# Reading a Binding Site: An Aromatic Sheet with a Charged Rim

What does a small helical protein need in order to hold a surface that is greasy in the middle and charged at the edges? The strands here display aromatic side chains, which reward close, nonpolar contact. Around them sit lysines and an arginine, which reward negative charge. A binder has to satisfy both without putting the wrong chemistry in either place.

The target is a DUF1905 domain-containing protein from the Patescibacteria group, and the binder is a 68-residue minibinder. Every structure and every binding outcome below is a computed estimate, and only experiments could confirm them.

Target sequence: MKVFAIHGKVWKYEGPAGWYFVYVDKKISEKLREEKSAKRVAWGYIQIRAKVGKTSWDTTVFPTKEGPYLLAIKASVRKKEGIDEGDTVRVACTLL

Starting binder sequence: SIELYEYLKSLSKKELKKEIRKMKREFEKKMKSLKKSGASIHEMENASDFYGAVNIAAADAMQEINNQ

In the starting model, the binder's first residues and helix 1 meet the target's W43, R33, P63 and K65. Helix 3 does most of the remaining work, running from the target's K74, A75 and S76 across W19, Y45 and F62 to Y13 and F21. This design is our first baseline.

## 1. Positions 49 and 56

How would D to Y at position 49, together with I to L at position 56, change the interaction with the target? Both sit on helix 3. D49 lies against the target's A72 and K74, and I56 against its Y13 and F21.

Prediction: It would weaken it, by a large margin. The baseline stays. Y49 touches W19, A72, I73 and K74 and hydrogen-bonds to R78, while L56 meets W11 and Y13. Elsewhere, the binder's E45 loses its packing on A75 and S76. One inference is that tyrosine lacks the negative charge that aspartate offers K74, though the pair cannot be separated.

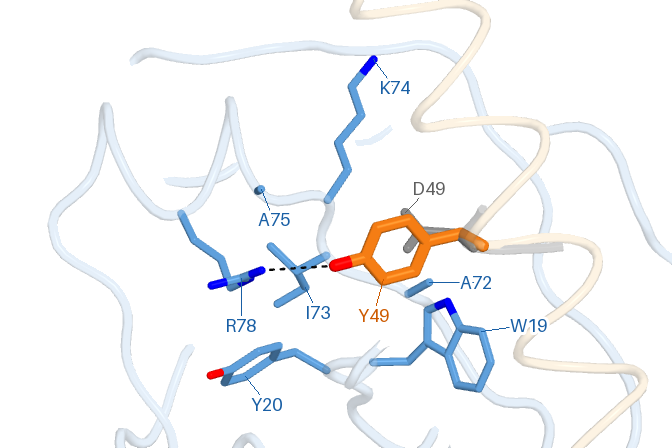
D to Y at position 49, with the old side chain gray, the new one orange, and target residues including W19, K74 and R78 blue. The close-ups each come from a single predicted structure, whose polar contacts are dashed; the discussion ignores those that don't recur across predictions.

## 2. Positions 49, 50 and 51

Compare the mutant carrying D to T at position 49, F to M at position 50 and Y to H at position 51 with the baseline: which binds the target more tightly? On helix 3, D49 touches the target's A72 and K74, F50 its Y45, and Y51 its W19.

Prediction: The baseline does, by far, and it is kept. The model gives no reliable placement for the new side chains, so their contacts cannot be read. Threonine is uncharged, which may again cost something beside K74, but three substitutions share this result.

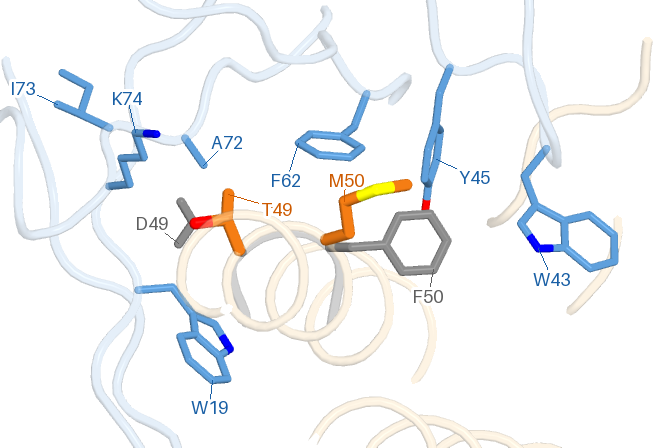
D to T at position 49 and F to M at position 50, near the target's W19, Y45, F62 and K74.

## 3. Positions 5, 45 and 59

Predict the outcome of Y to R at position 5, E to Q at position 45 and A to V at position 59 on complex formation with the target. Y5, on helix 1, rests on the target's K65. E45, on helix 3, packs on K74, A75 and S76, and its side chain hydrogen-bonds to S76, including the backbone there. A59, also on helix 3, only grazes Y13.

Prediction: Complex formation is strongly disfavoured, and the baseline is unchanged. The new contacts are not resolved. A likely contributor is charge: R5 brings a positive group towards the positive K65. The trio still cannot be untangled.

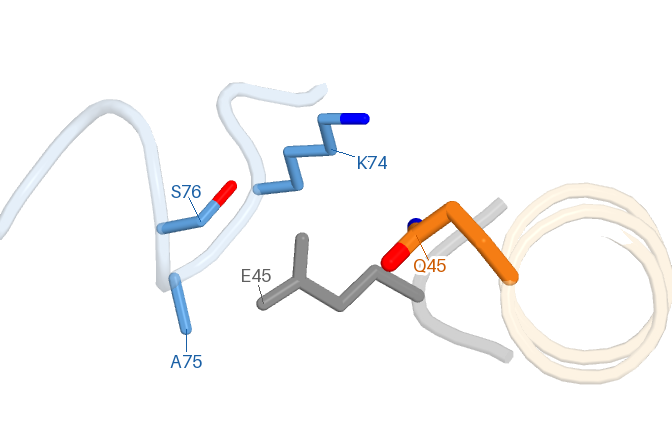
E to Q at position 45, facing the target's K74, A75 and S76.

## 4. Positions 5, 42 and 48

How would Y to F at position 5, H to N at position 42 and S to D at position 48 change the interaction with the target? Y5 rests on the target's K65. H42, at the start of helix 3, makes slight contact with K74. S48, further along that helix, hydrogen-bonds to W19 through both its backbone and its side chain.

Prediction: It would strengthen it. This mutant becomes the baseline. All three new residues keep the contacts of the old ones. The binder's E64 gains a salt bridge with K65, while N55 loses its packing on Y13. The new salt bridge may help, but which substitution matters most is unknown.

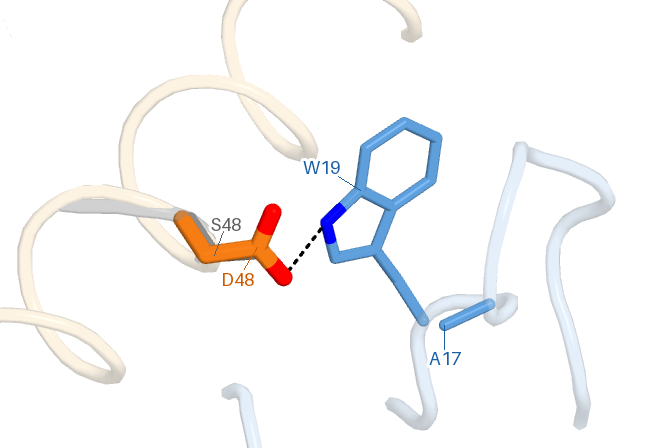
S to D at position 48, beside the target's A17 and W19.

## 5. Positions 2, 3 and 5

Compare the mutant with I to F at position 2, E to D at position 3 and F to Q at position 5 with the baseline: which binds the target more tightly? I2 packs on the target's W43. E3 forms a salt bridge with R33 and touches P63. F5 lies on K65.

Prediction: The baseline does, by a wide margin, and it remains. None of the three new side chains is placed reliably. Aspartate keeps the charge of glutamate but is shorter, so it may reach R33 less well. That is only one possibility among three changes.

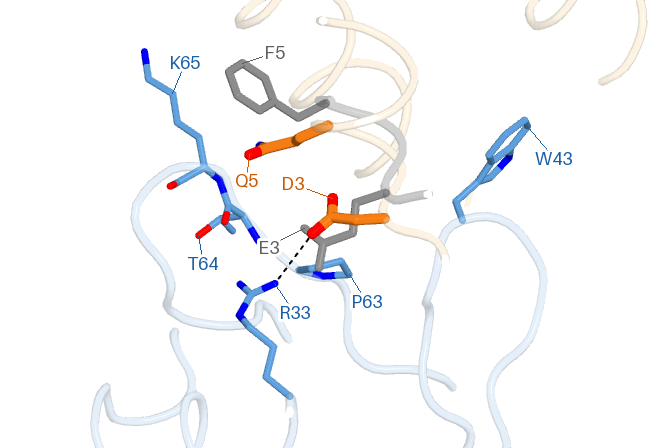
E to D at position 3 and F to Q at position 5, near the target's R33, W43, P63 and K65.

## 6. Position 5

Predict the outcome of F to R at position 5 on complex formation with the target. This time the substitution stands alone, and F5 lies against the target's K65.

Prediction: Complex formation is strongly disfavoured, so the baseline holds. R5 still touches K65, yet the binder's E45 loses contact with A75 and its I56 loses contact with F62. The likely reason is repulsion between two positive charges, which a count of contacts would miss.

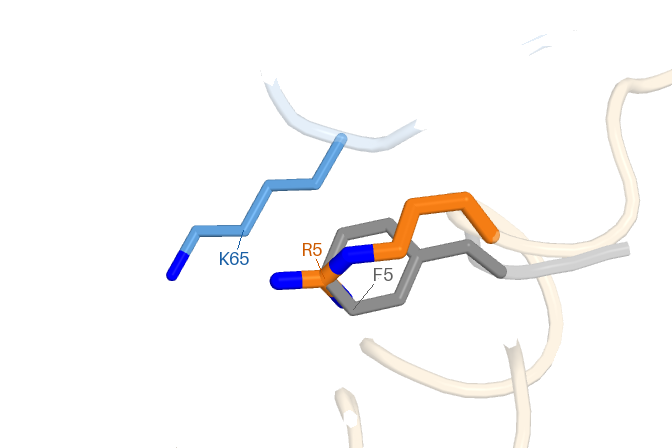
F to R at position 5, against the target's K65.

## 7. Position 48

How would D to G at position 48 change the interaction with the target? D48 hydrogen-bonds to the target's W19 through its backbone and also through its side chain.

Prediction: It would weaken it, plainly though not drastically. The baseline stays. G48 keeps the backbone hydrogen bond, but it has no side chain to make the other. That loss is the simplest inferred reason. The binder's I56 also gives up its contact with F62.

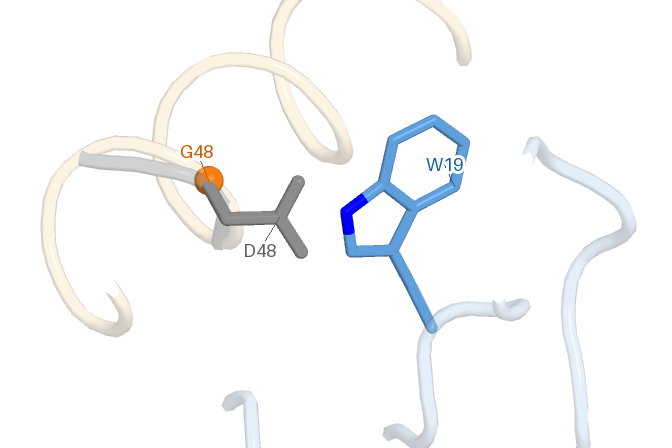
D to G at position 48, next to the target's W19.

## 8. Positions 49 and 53

Compare the mutant with D to E at position 49 and A to W at position 53 with the baseline: which binds the target more tightly? D49 touches the target's A72 and K74. A53, one turn further along helix 3, nestles against Y45 and F62.

Prediction: The baseline does, by far, and it carries on. Neither new side chain has a dependable position. Size is a reasonable suspect, since tryptophan is far bulkier than the alanine it replaces at a close contact. Glutamate changes at the same time, so the blame cannot be assigned.

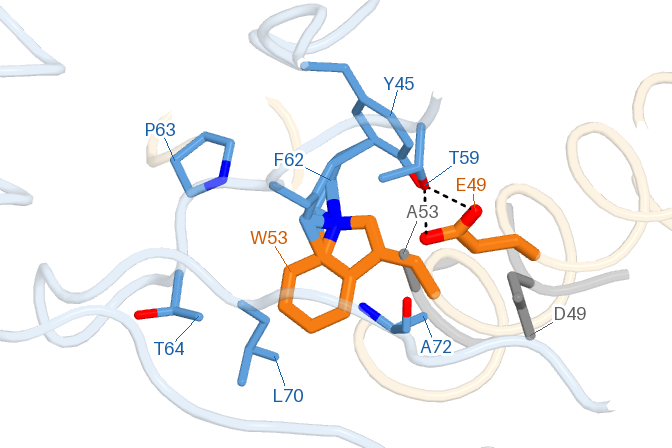
A to W at position 53 and D to E at position 49, near the target's Y45, F62, L70 and A72.

## 9. Positions 4, 5 and 55

Predict the outcome of L to A at position 4, F to K at position 5 and N to D at position 55 on complex formation with the target. L4 packs on the target's W43 and F5 on its K65. N55, on helix 3, hydrogen-bonds to Y13 through its backbone.

Prediction: Complex formation is strongly disfavoured, and the baseline does not move. The new contacts are unresolved. K5 would set one lysine against another, which fits the result for arginine at the same position, but the other two substitutions may contribute as well.

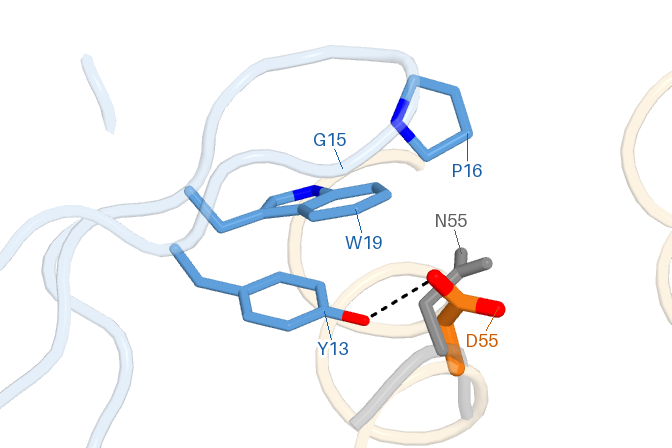
N to D at position 55, near the target's Y13, G15, P16 and W19.

## 10. Positions 45, 46 and 50

How would E to P at position 45, N to S at position 46 and F to G at position 50 change the interaction with the target? E45 packs on the target's K74, A75 and S76 and hydrogen-bonds to S76. N46 hydrogen-bonds to K74, and F50 packs on Y45.

Prediction: It would weaken it, by a large margin. The baseline is retained. No new contact can be read with confidence. Proline has neither the charge nor the hydrogen-bonding side chain of glutamate, a probable cost here, although three changes arrive together.

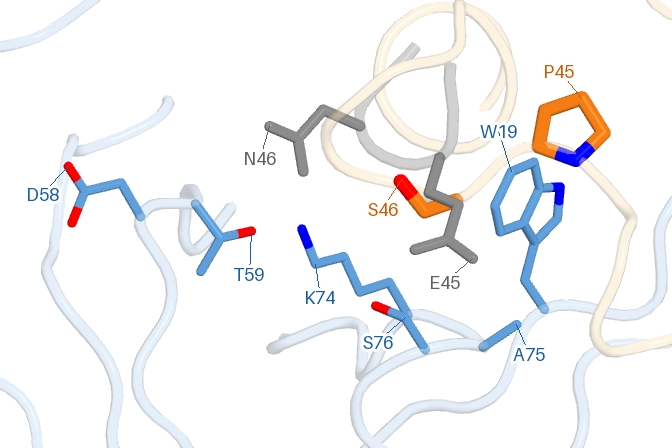
E to P at position 45 and N to S at position 46, near the target's D58, T59, K74 and S76.

## 11. Position 50

Compare the mutant with F to A at position 50 with the baseline: which binds the target more tightly? F50 is a large aromatic residue on helix 3, packed on the target's Y45.

Prediction: The F to A mutant, and it becomes the new baseline. A50 now touches F62 instead of Y45. The binder's A53 loses its contact with Y45, and its I56 loses its contact with F62. Fewer contacts do not explain a gain. Perhaps the smaller side chain simply fits this place with less crowding.

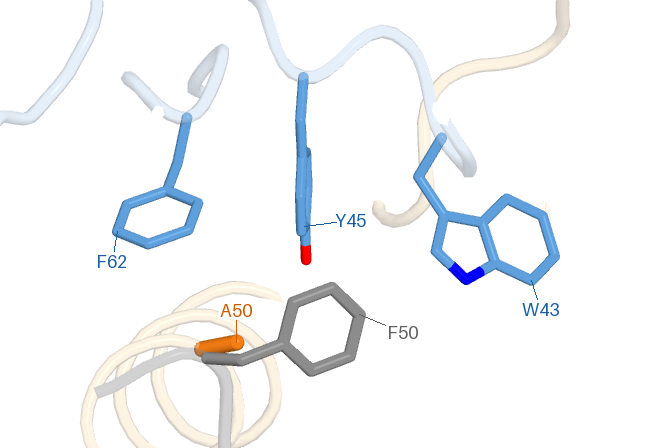
F to A at position 50, near the target's W43, Y45 and F62.

## 12. Position 49

Predict the outcome of D to L at position 49 on complex formation with the target. D49 touches the target's A72 and K74, and nothing else changes in this mutant.

Prediction: Complex formation is strongly disfavoured, and the baseline stands. The leucine has no trustworthy placement. The inference is about charge: leucine is nonpolar and cannot offer K74 the negative partner that aspartate does.

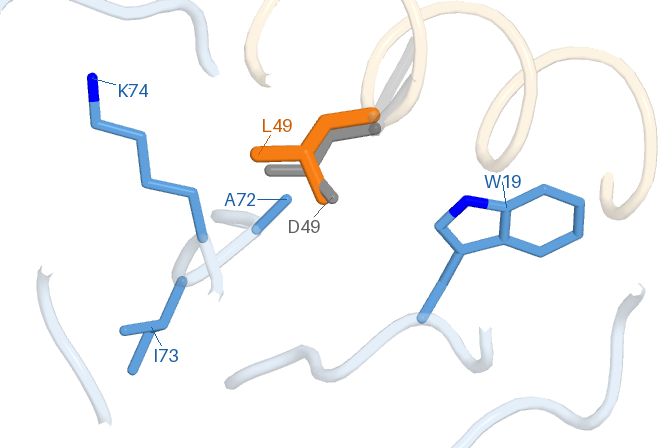
D to L at position 49, near the target's W19, A72, I73 and K74.

## 13. Positions 41 and 60

How would I to L at position 41 and D to W at position 60 change the interaction with the target? I41 makes only light contact with the target's S76. D60, near the far end of helix 3, lies against K65.

Prediction: It would weaken it, by a large margin, so the baseline is kept. L41 touches S76 as lightly as before, and W60 meets both T64 and K65. Meanwhile the binder's E45 loses its salt bridge with K74. Replacing an acid beside K65 with a neutral ring may be costly, but the pair is not separated.

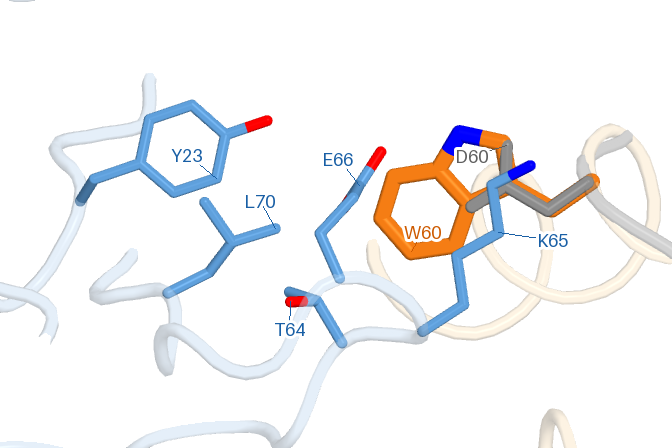
D to W at position 60, near the target's Y23, T64, K65 and L70.

## 14. Positions 45, 50 and 56

Compare the mutant with E to K at position 45, A to K at position 50 and I to V at position 56 with the baseline: which binds the target more tightly? E45 holds the target's K74 by a salt bridge and S76 by hydrogen bonds. A50 touches F62, and I56 packs on Y13 and F21.

Prediction: The baseline does, by far, and it remains in place. The new side chains are not placed reliably. K45 would reverse the charge facing K74, turning attraction into repulsion. That is a likely contributor, not an isolated cause.

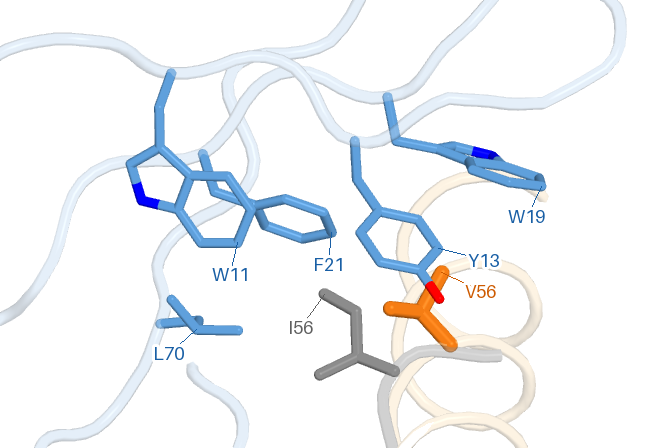
I to V at position 56, laid onto the earlier design's pose, near the target's W11, Y13, F21 and L70.

## 15. Positions 3 and 45

Predict the outcome of E to D at position 3 and E to Q at position 45 on complex formation with the target. E3 pairs with the target's R33 and touches P63. E45 pairs with K74, packs on A75 and S76, and hydrogen-bonds to S76.

Prediction: Complex formation is strongly disfavoured, and the baseline is unchanged. Neither new contact is clear. Glutamine is close to glutamate in size but carries no charge, so it cannot keep the salt bridge with K74. How much the shorter acid at position 3 adds is unknown.

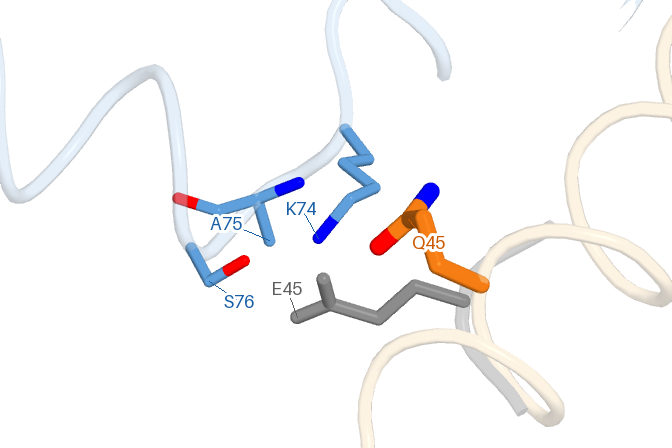
E to Q at position 45, laid onto the earlier design's pose, near the target's K74, A75 and S76.

## 16. Position 56

How would I to M at position 56 change the interaction with the target? I56 packs on the target's Y13 and F21, and it is the only residue replaced.

Prediction: It would weaken it, by a large margin. The baseline stays. M56 actually touches more of the target: W11, Y13, F21 and L70. Yet the binder's E45 loses its salt bridge with K74, and A50 loses F62. Those distant losses may outweigh the local gains, though the contacts do not show why they occur.

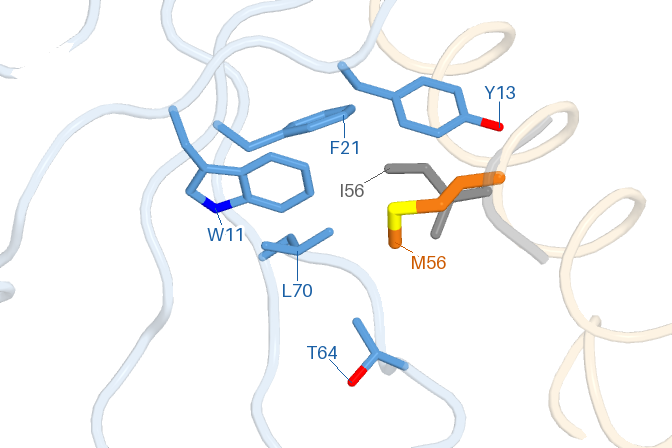
I to M at position 56, near the target's W11, Y13, F21 and L70.

## 17. Positions 5, 7 and 49

Compare the mutant with F to L at position 5, Y to E at position 7 and D to A at position 49 with the baseline: which binds the target more tightly? F5 lies on the target's K65, Y7 on its W43, and D49 on its A72 and K74.

Prediction: The baseline does, by a wide margin, and it is carried on. The new contacts cannot be resolved. Alanine removes the negative charge near K74, in keeping with the leucine result at position 49, but the changes on helix 1 may matter just as much.

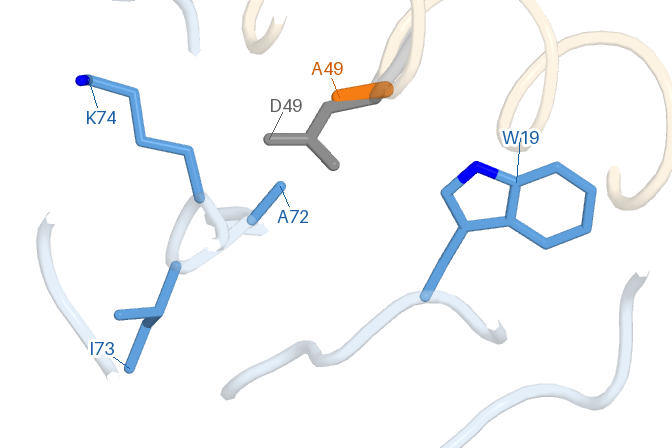
D to A at position 49, laid onto the earlier design's pose, near the target's W19, A72, I73 and K74.

## 18. Positions 18 and 54

Predict the outcome of K to A at position 18 and V to S at position 54 on complex formation with the target. K18, on helix 2, has no lasting contact with the target. V54, on helix 3, only brushes Y45.

Prediction: Complex formation is favoured, and this mutant becomes the baseline. Neither new side chain holds a steady contact with the target. The changes appear elsewhere: the binder's N46 gains a hydrogen bond to T59, and its A53 now packs on F21. Those gains may account for the improvement, but how the two substitutions produce them is not evident.

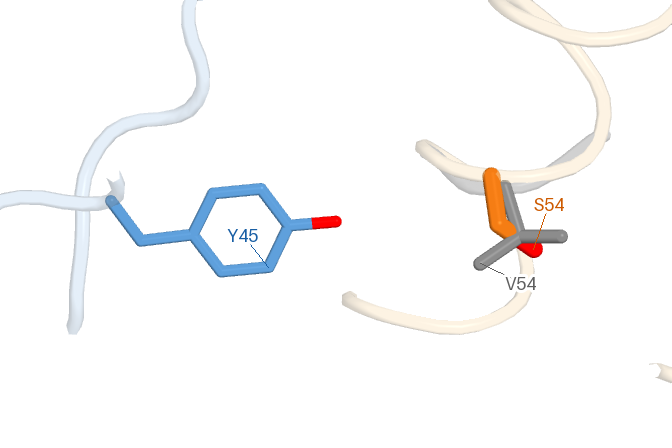
V to S at position 54, near the target's Y45.

## The design that emerges

The last mutant is the best overall, and it is predicted to bind far better than the start. It differs at six positions: F5, A18, N42, D48, A50 and S54.

Final binder sequence: SIELFEYLKSLSKKELKAEIRKMKREFEKKMKSLKKSGASINEMENADDAYGASNIAAADAMQEINNQ

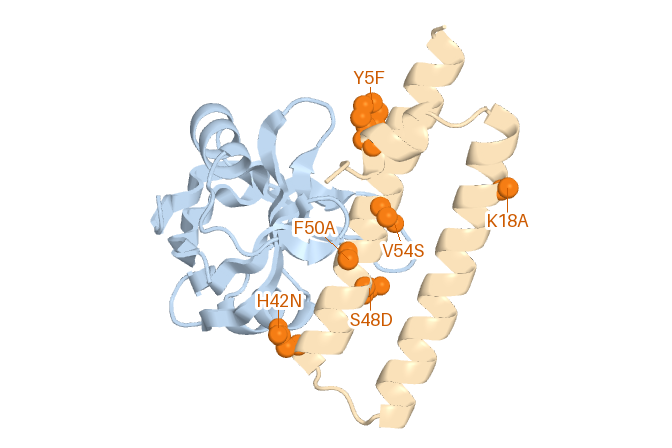
The whole final complex, with the target pale blue, the binder pale orange, and the side chains that differ from the start shown as orange spheres.

## What this target wants from a binder

The predictions favor negative charge where helix 3 meets the target's K74. D49 is the clearest case: leucine alone is predicted to be far worse, and tyrosine, threonine, glutamate and alanine all fail in company. E45 seems similar, since glutamine, proline and lysine all accompany losses, though never alone. At position 48, aspartate is favored over glycine, which lacks the side-chain hydrogen bond to W19.

In the middle of the helix, the predictions favor small residues. Alanine at position 50 beats phenylalanine outright, and tryptophan at position 53 appears only in a losing pair. Position 56 wants isoleucine: methionine alone is far worse, while leucine and valine lose alongside other changes.

On helix 1, an aromatic residue suits position 5, over K65. Arginine there is clearly disfavored, and lysine, glutamine and leucine fare no better in combination. I2, L4 and Y7 cover W43, and E3 pairs with R33; their replacements are never tested alone, so keeping them is the cautious choice. Acids at positions 60 and 64 also suit K65.

What to avoid, then, is positive charge facing the target's lysines, loss of the acids that meet them, and bulk added where the helix lies close. More contacts do not guarantee a better prediction, as methionine at position 56 shows.